Biochemist: The target is a PASTA domain-containing protein from Actinomycetota: MANTRVHRLISDGPPIRTWVMPDLGGLGRQRAESWVEDSGFRVTVRQVRITGRPAGTVVGQLPLAGYPIRSNDIVELTVAR

The starting nanobody, numbered sequentially, is: QVQLVESGGGLVQAGGSLRLSCAASGRSISNYNVGWFRQAPGKERDIVAAINSSGSTTYYADSVKGRFTISRDNAKNTVYLQMNSLKPEDTAVYYCNAVYLDKGTGRLYQSWGQGTQVTVSS

In silico complex, binder last:
């Protein structure tokens, strides 16, 4: 049996086109990418060398946490390598 | 689950000010990103302002920049919207929304308040 988690920015009120972006920092790359795609957004990844962070960890995001995100927006993840 | 209750709405003349409060209970709001949205009759609910959990990042819609200020007081478990220089087009029901992604489980939590009416008369 496949366990499928739906991790989306969804209101429990009337349908809306704009949501408040959550904080993805500290998630592993694969979990963050899956969350973004499962929520209906496109994702791009760039990698940076950062001392003191495990490789494969999200260290940045656009839109920033607390900014709006709209349907079909692109999420850029910055991942430590 | 966090429960949210908005307050501070009312009738005000154009050019006036109101301060809305979004009081959270059941859980600390400190880990939540919070947005204020509004919905006028016949229109979609849309974002007005938002603030991240630490308060370091804020967003404002172009129509309210320079007039509205979002802030948070995590010790009081409350988020505020100070609305200055109000215009008739600001008339709407204002809702707060709180969003938290639990990184241990990957689960997204969010809540909406029931709204508070703001009416700006000319």
């Amino acid at each position: 049996m496949a366990n499928t988690r739906v991790h989306r920015l969804i209101s429990d009120g009337p349908p809306i086109r704009t949501w408040v972006m959550p904080d993805l920092g500290g998630l592993g790359r694969q979990r963050a990418e899956s969350w973004v795609e499962d929520s209906g957004f496109r994702v791009t990844v760039r990698q940076v060398r950062i001392t003191g962070r495990p490789a494969g960890t999200v260290v940045g995001q656009l839109p920033l946490a607390g900014y709006p995100i709209r349907s079909n927006d692109i999420v850029e993840l910055t991942v430590a390598r | 689950q966090v429960q949210l209750v908005e307050s501070g709405g009312g009738l005000v003349q154009a050019g006036g000010s109101l301060r809305l409060s979004c009081a959270a209970s059941g859980r600390s709001i400190s880990n939540y990103n919070v947005g204020w949205f509004r919905q006028a009759p016949g229109k979609e609910r849309d974002i007005v302002a938002a603030i991240n959990s630490s308060g370091s990042t804020t967003y404002y819609a172009d129509s309210v920049k320079g007039r509205f200020t979002i802030s948070r007081d995590n010790a009081k478990n409350t988020v505020y919207l100070q609305m200055n220089s109000l215009k008739p087009e600001d008339t709407a029901v204002y809702y707060c929304n709180a969003v938290y992604l639990d990184k241990g489980t990957g689960r997204l939590y969010q809540s909406w308040g029931q709204g508070t009416q703001v009416t700006v008369s000319s």

Structural biologist: Every structure and outcome here comes from computational prediction, with nothing measured in a lab.

Biochemist: In the first trial, is glutamine in place of the binder's Leu108 harmful or helpful to the complex?

Structural biologist: Harmful, by prediction. This CDR3 leucine rests against the target's Leu9 and Pro22. Glutamine leaves both to touch and hydrogen-bond with target Trp35, apparently a poor exchange.

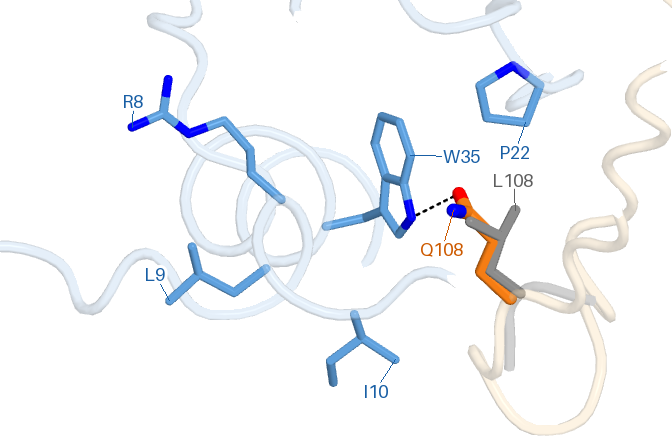
Glutamine (orange) in place of Leu108 (gray), with target Leu9, Pro22 and Trp35 (blue). In every panel, a dashed line is a polar contact in that particular model; the description keeps to bonds found in a majority of the models.

Biochemist: Is binding impaired by leucine in place of Ala50 plus arginine in place of Lys103?

Structural biologist: Yes, predicted binding is severely impaired. Ala50 in CDR2 grazes target Gly66, while Lys103 in CDR3 forms a salt bridge with target Asp23 and a hydrogen bond to the target's Gly25 backbone. The variant cannot be placed reliably, and neither replacement can be blamed alone.

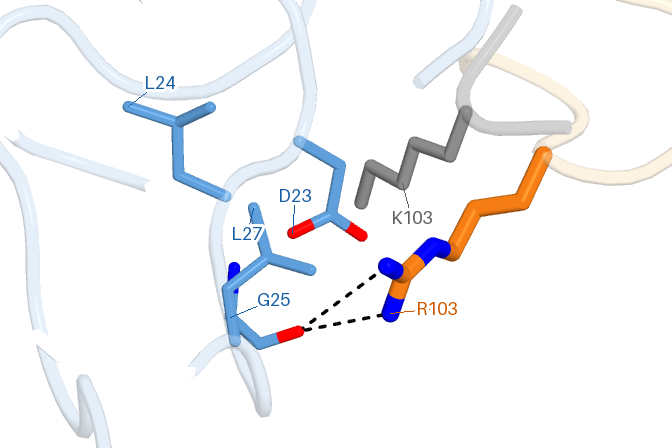
Arginine in place of Lys103, with target Asp23, Gly25 and Leu27.

Biochemist: Would methionine in place of Leu101 be expected to raise or lower binding?

Structural biologist: Raise it, most likely, making this the incumbent, the design to beat. The CDR3 leucine only skims target Pro22, Leu24, Leu27 and Trp35, whereas methionine nestles against them. Its longer, unbranched chain probably reaches this hydrophobic patch better.

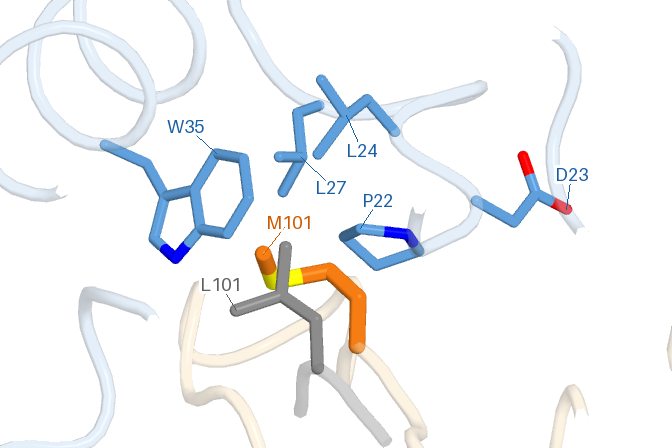
Methionine in place of Leu101, with target Pro22, Leu24, Leu27 and Trp35.

Biochemist: Is glutamine in place of Asn33 harmful or helpful?

Structural biologist: Helpful, as modelled, so it joins Met101 in the incumbent. This CDR1 residue's hydrogen bond moves along the target backbone from Met21 to Asp23. It keeps target Gly66 and adds Pro22 and Ala65, plausibly through the extra methylene's reach.

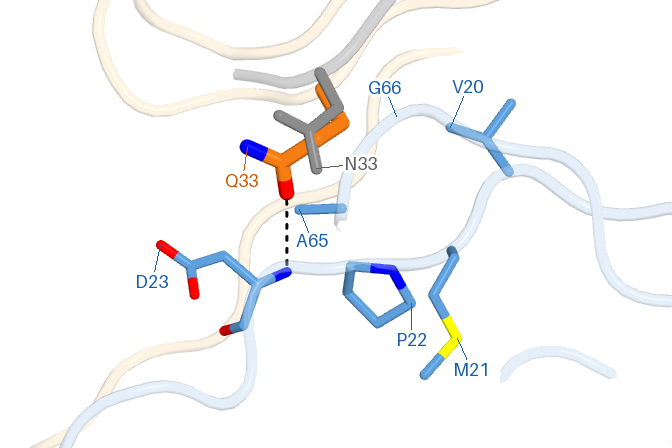
Glutamine in place of Asn33, with target Met21, Pro22, Asp23 and Ala65.

Biochemist: Is binding impaired by serine in place of Leu108?

Structural biologist: No, it's predicted to be preserved, and the incumbent stays. Serine trades target Leu9 and Pro22 for a hydrogen bond to Trp35. Glutamine does much the same, so these contacts don't explain their different outcomes.

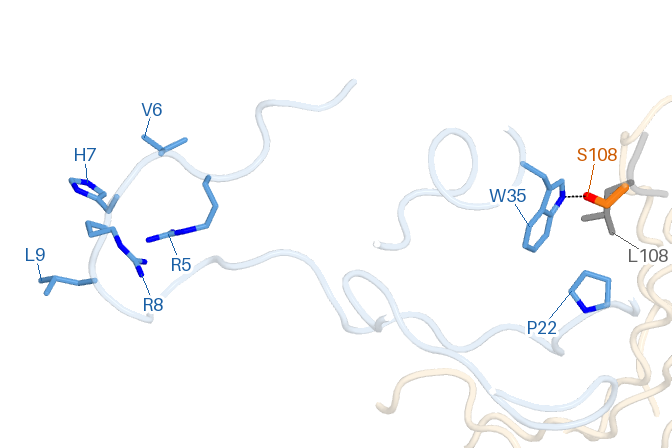
Serine in place of Leu108, with target Leu9, Pro22 and Trp35.

Biochemist: Relative to the incumbent, would asparagine in place of Gln33 plus leucine in place of Arg107 raise or lower binding?

Structural biologist: Lower it, the prediction says. CDR3 position 107 touches target Val6 either way, but asparagine returns to the target's Met21 backbone, abandoning Pro22, Asp23 and Ala65. That reversal is a plausible cause, though this trial doesn't isolate it.

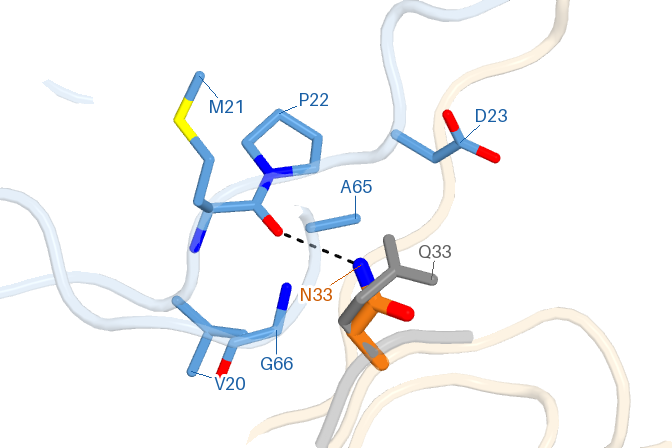
Asparagine in place of Gln33, with target Met21, Pro22, Asp23 and Ala65.

Biochemist: Does threonine in place of Tyr109 harm or help?

Structural biologist: Neither; it's computed to be roughly neutral, and tyrosine stays. The ring, in CDR3, leans on target Val6, while threonine finds no lasting partner, suggesting that contact is dispensable.

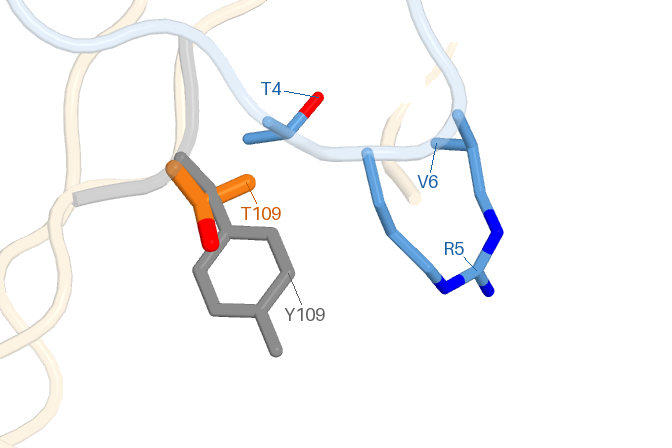
Threonine in place of Tyr109, with target Thr4, Arg5 and Val6.

Biochemist: Is binding impaired by tryptophan in place of Arg107?

Structural biologist: Yes, in the prediction. Contact shifts from target Val6 to Arg5, and the binder's framework Phe37 loses target Thr18 and Trp19. Despite new hydrogen bonds elsewhere in CDR3, the bulky ring may unsettle the overall fit.

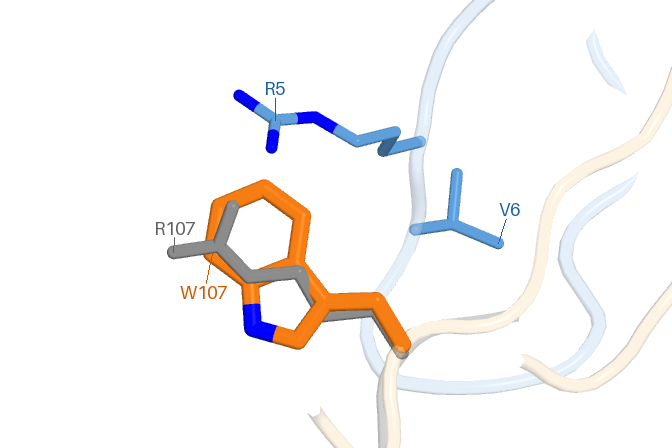
Tryptophan in place of Arg107, with target Arg5 and Val6.

Biochemist: Would arginine in place of Gly35 plus serine in place of Gly106 raise or lower binding?

Structural biologist: It's expected to fall sharply. Gly35 in CDR1 brushes target Val20, and Gly106 in CDR3 brushes target Leu27, Arg31 and Trp35. Either site may lack room for the new side chain, but no dependable arrangement emerges to show which.

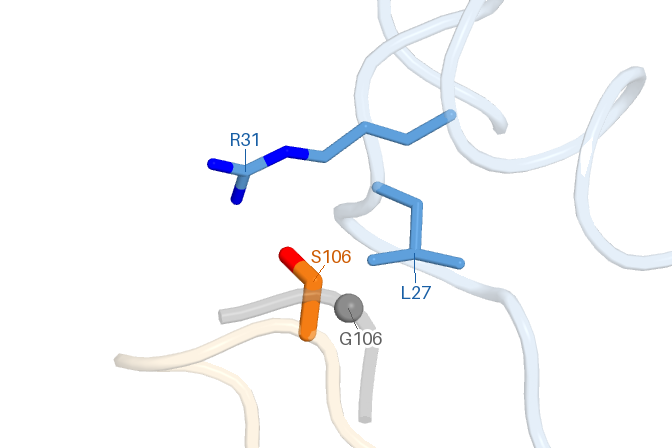
Serine in place of Gly106, overlaid on the earlier design's pose, with target Leu27 and Arg31.

Biochemist: Is leucine in place of Val34, with asparagine in place of Leu108, harmful or helpful?

Structural biologist: Harmful, as modelled. Position 34 in CDR1 loses its faint touch on target Val20, and binder Phe37 slips off target Thr18 and Trp19. Yet Asn108 retains leucine's partners and adds a backbone hydrogen bond with target Ile10, so the cause is unclear.

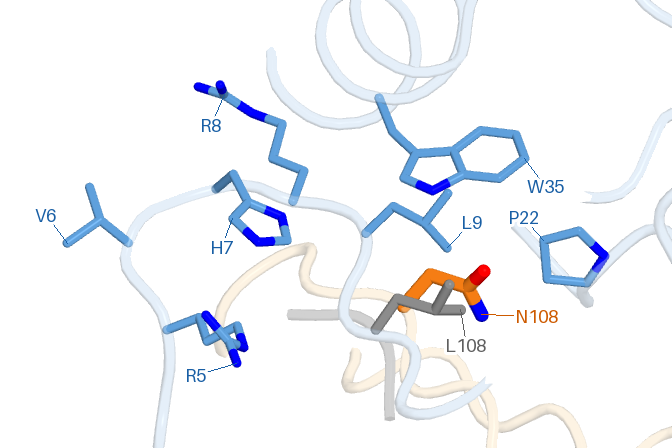
Asparagine in place of Leu108, with target Leu9, Pro22 and Trp35.

Biochemist: Is binding impaired by glycine in place of Ala50 plus tyrosine in place of Asn97?

Structural biologist: Not at all; predicted binding is enhanced, and both enter the incumbent. Tyrosine in CDR3 presses on target Val20, which asparagine hardly reaches, while glycine gives up alanine's contact there. In CDR2, Asn52 gains target Ala65 and Thr57 gains target Leu64, though binder Glu44 loses its salt bridge to target Arg17. Glycine may make room for the ring, but credit belongs to the pair.

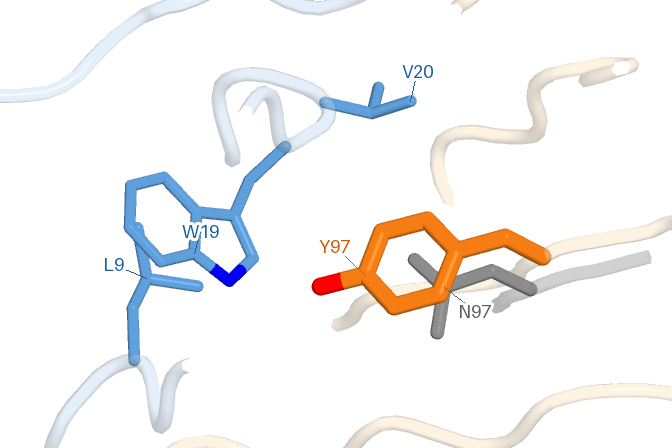
Tyrosine in place of Asn97, with target Leu9, Trp19 and Val20.

Biochemist: Would phenylalanine in place of Gly35 plus methionine in place of Lys103 raise or lower binding?

Structural biologist: Lower it greatly, by prediction. Methionine lacks the charge for lysine's salt bridge to target Asp23, and phenylalanine could crowd target Val20. With no trustworthy structure for the variant, both explanations are inferences.

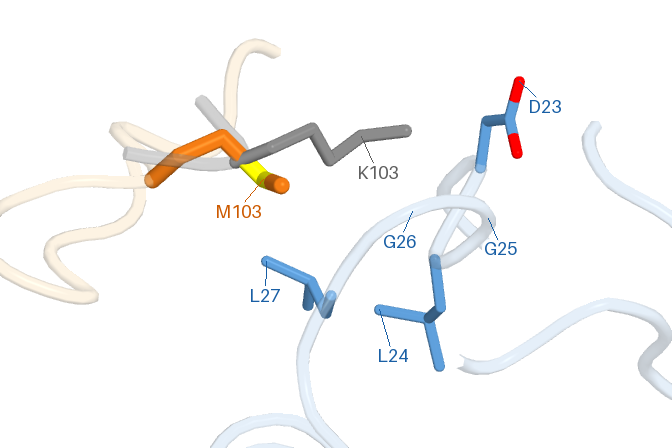
Methionine in place of Lys103, with target Asp23, Gly25 and Leu27.

Biochemist: Is alanine in place of Gly35, with glutamate in place of Val99, harmful or helpful?

Structural biologist: Very harmful, as computed. Alanine, like glycine, scarcely meets target Val20. Glutamate in CDR3 keeps valine's partners, target Val20 and Pro22, probably burying a charge against nonpolar surface. Binder Gln33 also loses its hydrogen bond to target Asp23. Either replacement could contribute.

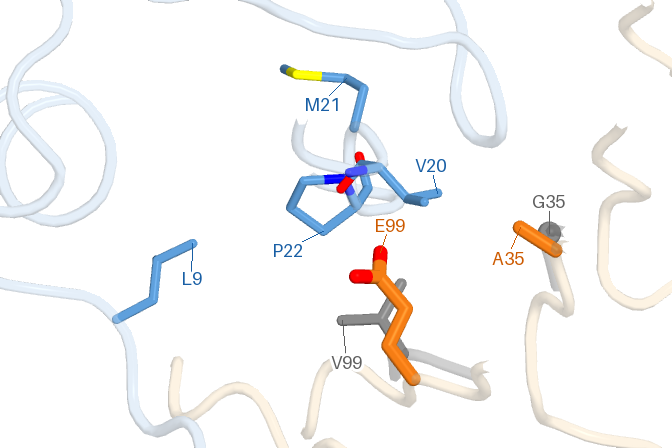
Glutamate in place of Val99 and alanine in place of Gly35, with target Val20 and Pro22.

Biochemist: Is binding impaired by valine in place of Gly50?

Structural biologist: Yes, modelled binding weakens. Glycine only grazes target Gly66, while valine presses on it and Val20. However, binder Gln33 loses target Gly66 and binder Phe37 loses target Thr18, suggesting the added bulk displaces its neighbours.

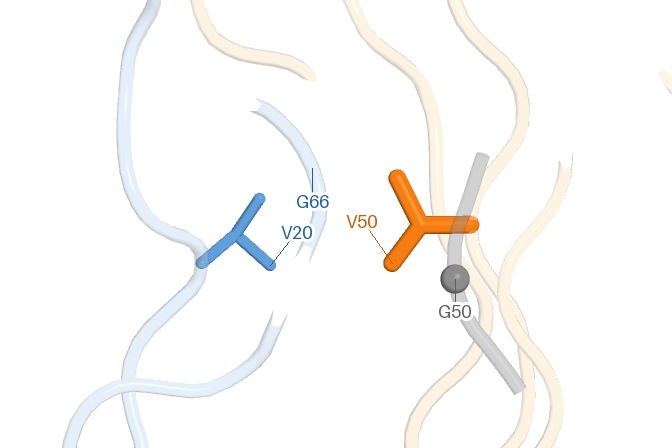
Valine in place of Gly50, with target Val20 and Gly66.

Biochemist: Would tyrosine in place of Leu108 raise or lower binding?

Structural biologist: Neither; binding is expected to stay about the same, so leucine remains. Tyrosine drops target His7 but still covers Pro22 and Trp35, so there seems to be room for a ring.

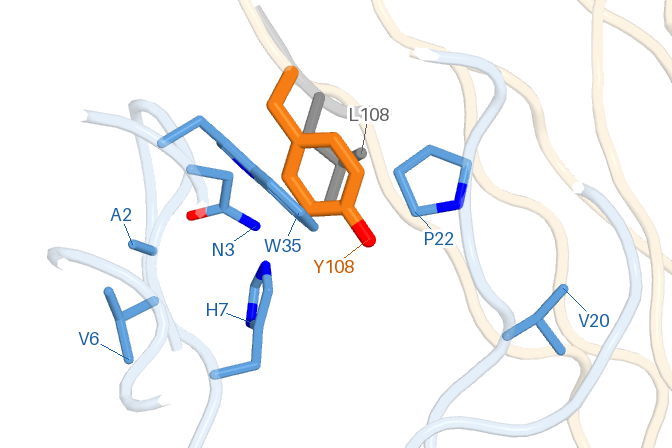
Tyrosine in place of Leu108, with target His7, Pro22 and Trp35.

Biochemist: Is arginine in place of Met101 harmful or helpful?

Structural biologist: Strongly harmful, the prediction says. Arginine reaches the same target Leu24, Leu27 and Trp35, but its charge probably pays heavily for shedding water there. Binder Lys103 also loses its hydrogen bond to the target's Asp23 backbone.

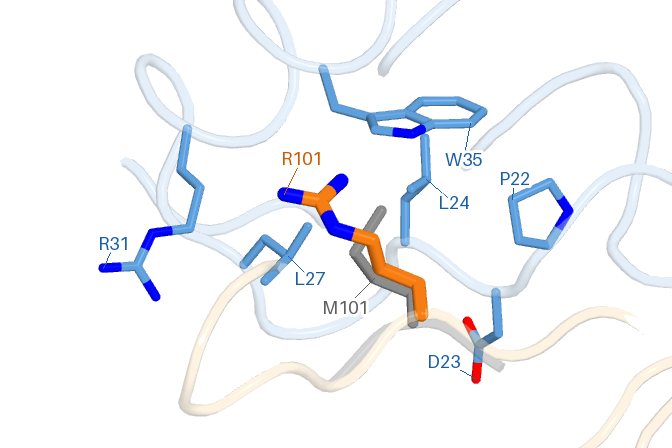
Arginine in place of Met101, with target Leu24, Leu27 and Trp35.

Biochemist: Which design is best overall?

Structural biologist: The incumbent carrying Gln33, Gly50, Tyr97 and Met101, predicted to be far better than the start: QVQLVESGGGLVQAGGSLRLSCAASGRSISNYQVGWFRQAPGKERDIVAGINSSGSTTYYADSVKGRFTISRDNAKNTVYLQMNSLKPEDTAVYYCYAVYMDKGTGRLYQSWGQGTQVTVSS

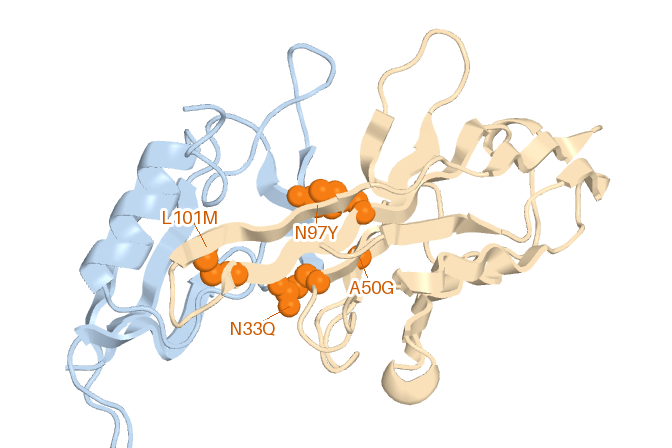
The final complex, target pale blue and binder pale orange, with side chains that differ from the start as orange spheres.

Biochemist: What does this target want from a binder?

Structural biologist: The predictions favor uncharged packing on its hydrophobic patches: binder Met101 against target Leu24, Leu27 and Trp35, and binder Val99 and Tyr97 over target Val20, the tyrosine paired with binder Gly50. They also favor polar partners for target Asp23, with binder Gln33 reaching its backbone and Lys103 matching its charge.

Around these, the unvaried framework residues Phe37, Asp46 and Ile47 gather at target Thr18, and CDR2's Thr57 and Tyr59 cover target Tyr67. Binder position 109 tolerates threonine, and 108 accepts serine or tyrosine, though not glutamine.

In the binder, the predictions argue against arginine at 101, tryptophan at 107 and bulk at 50. They also discourage a negative charge at 99, enlarging Gly35 and replacing Lys103, although those warnings rest only on paired replacements.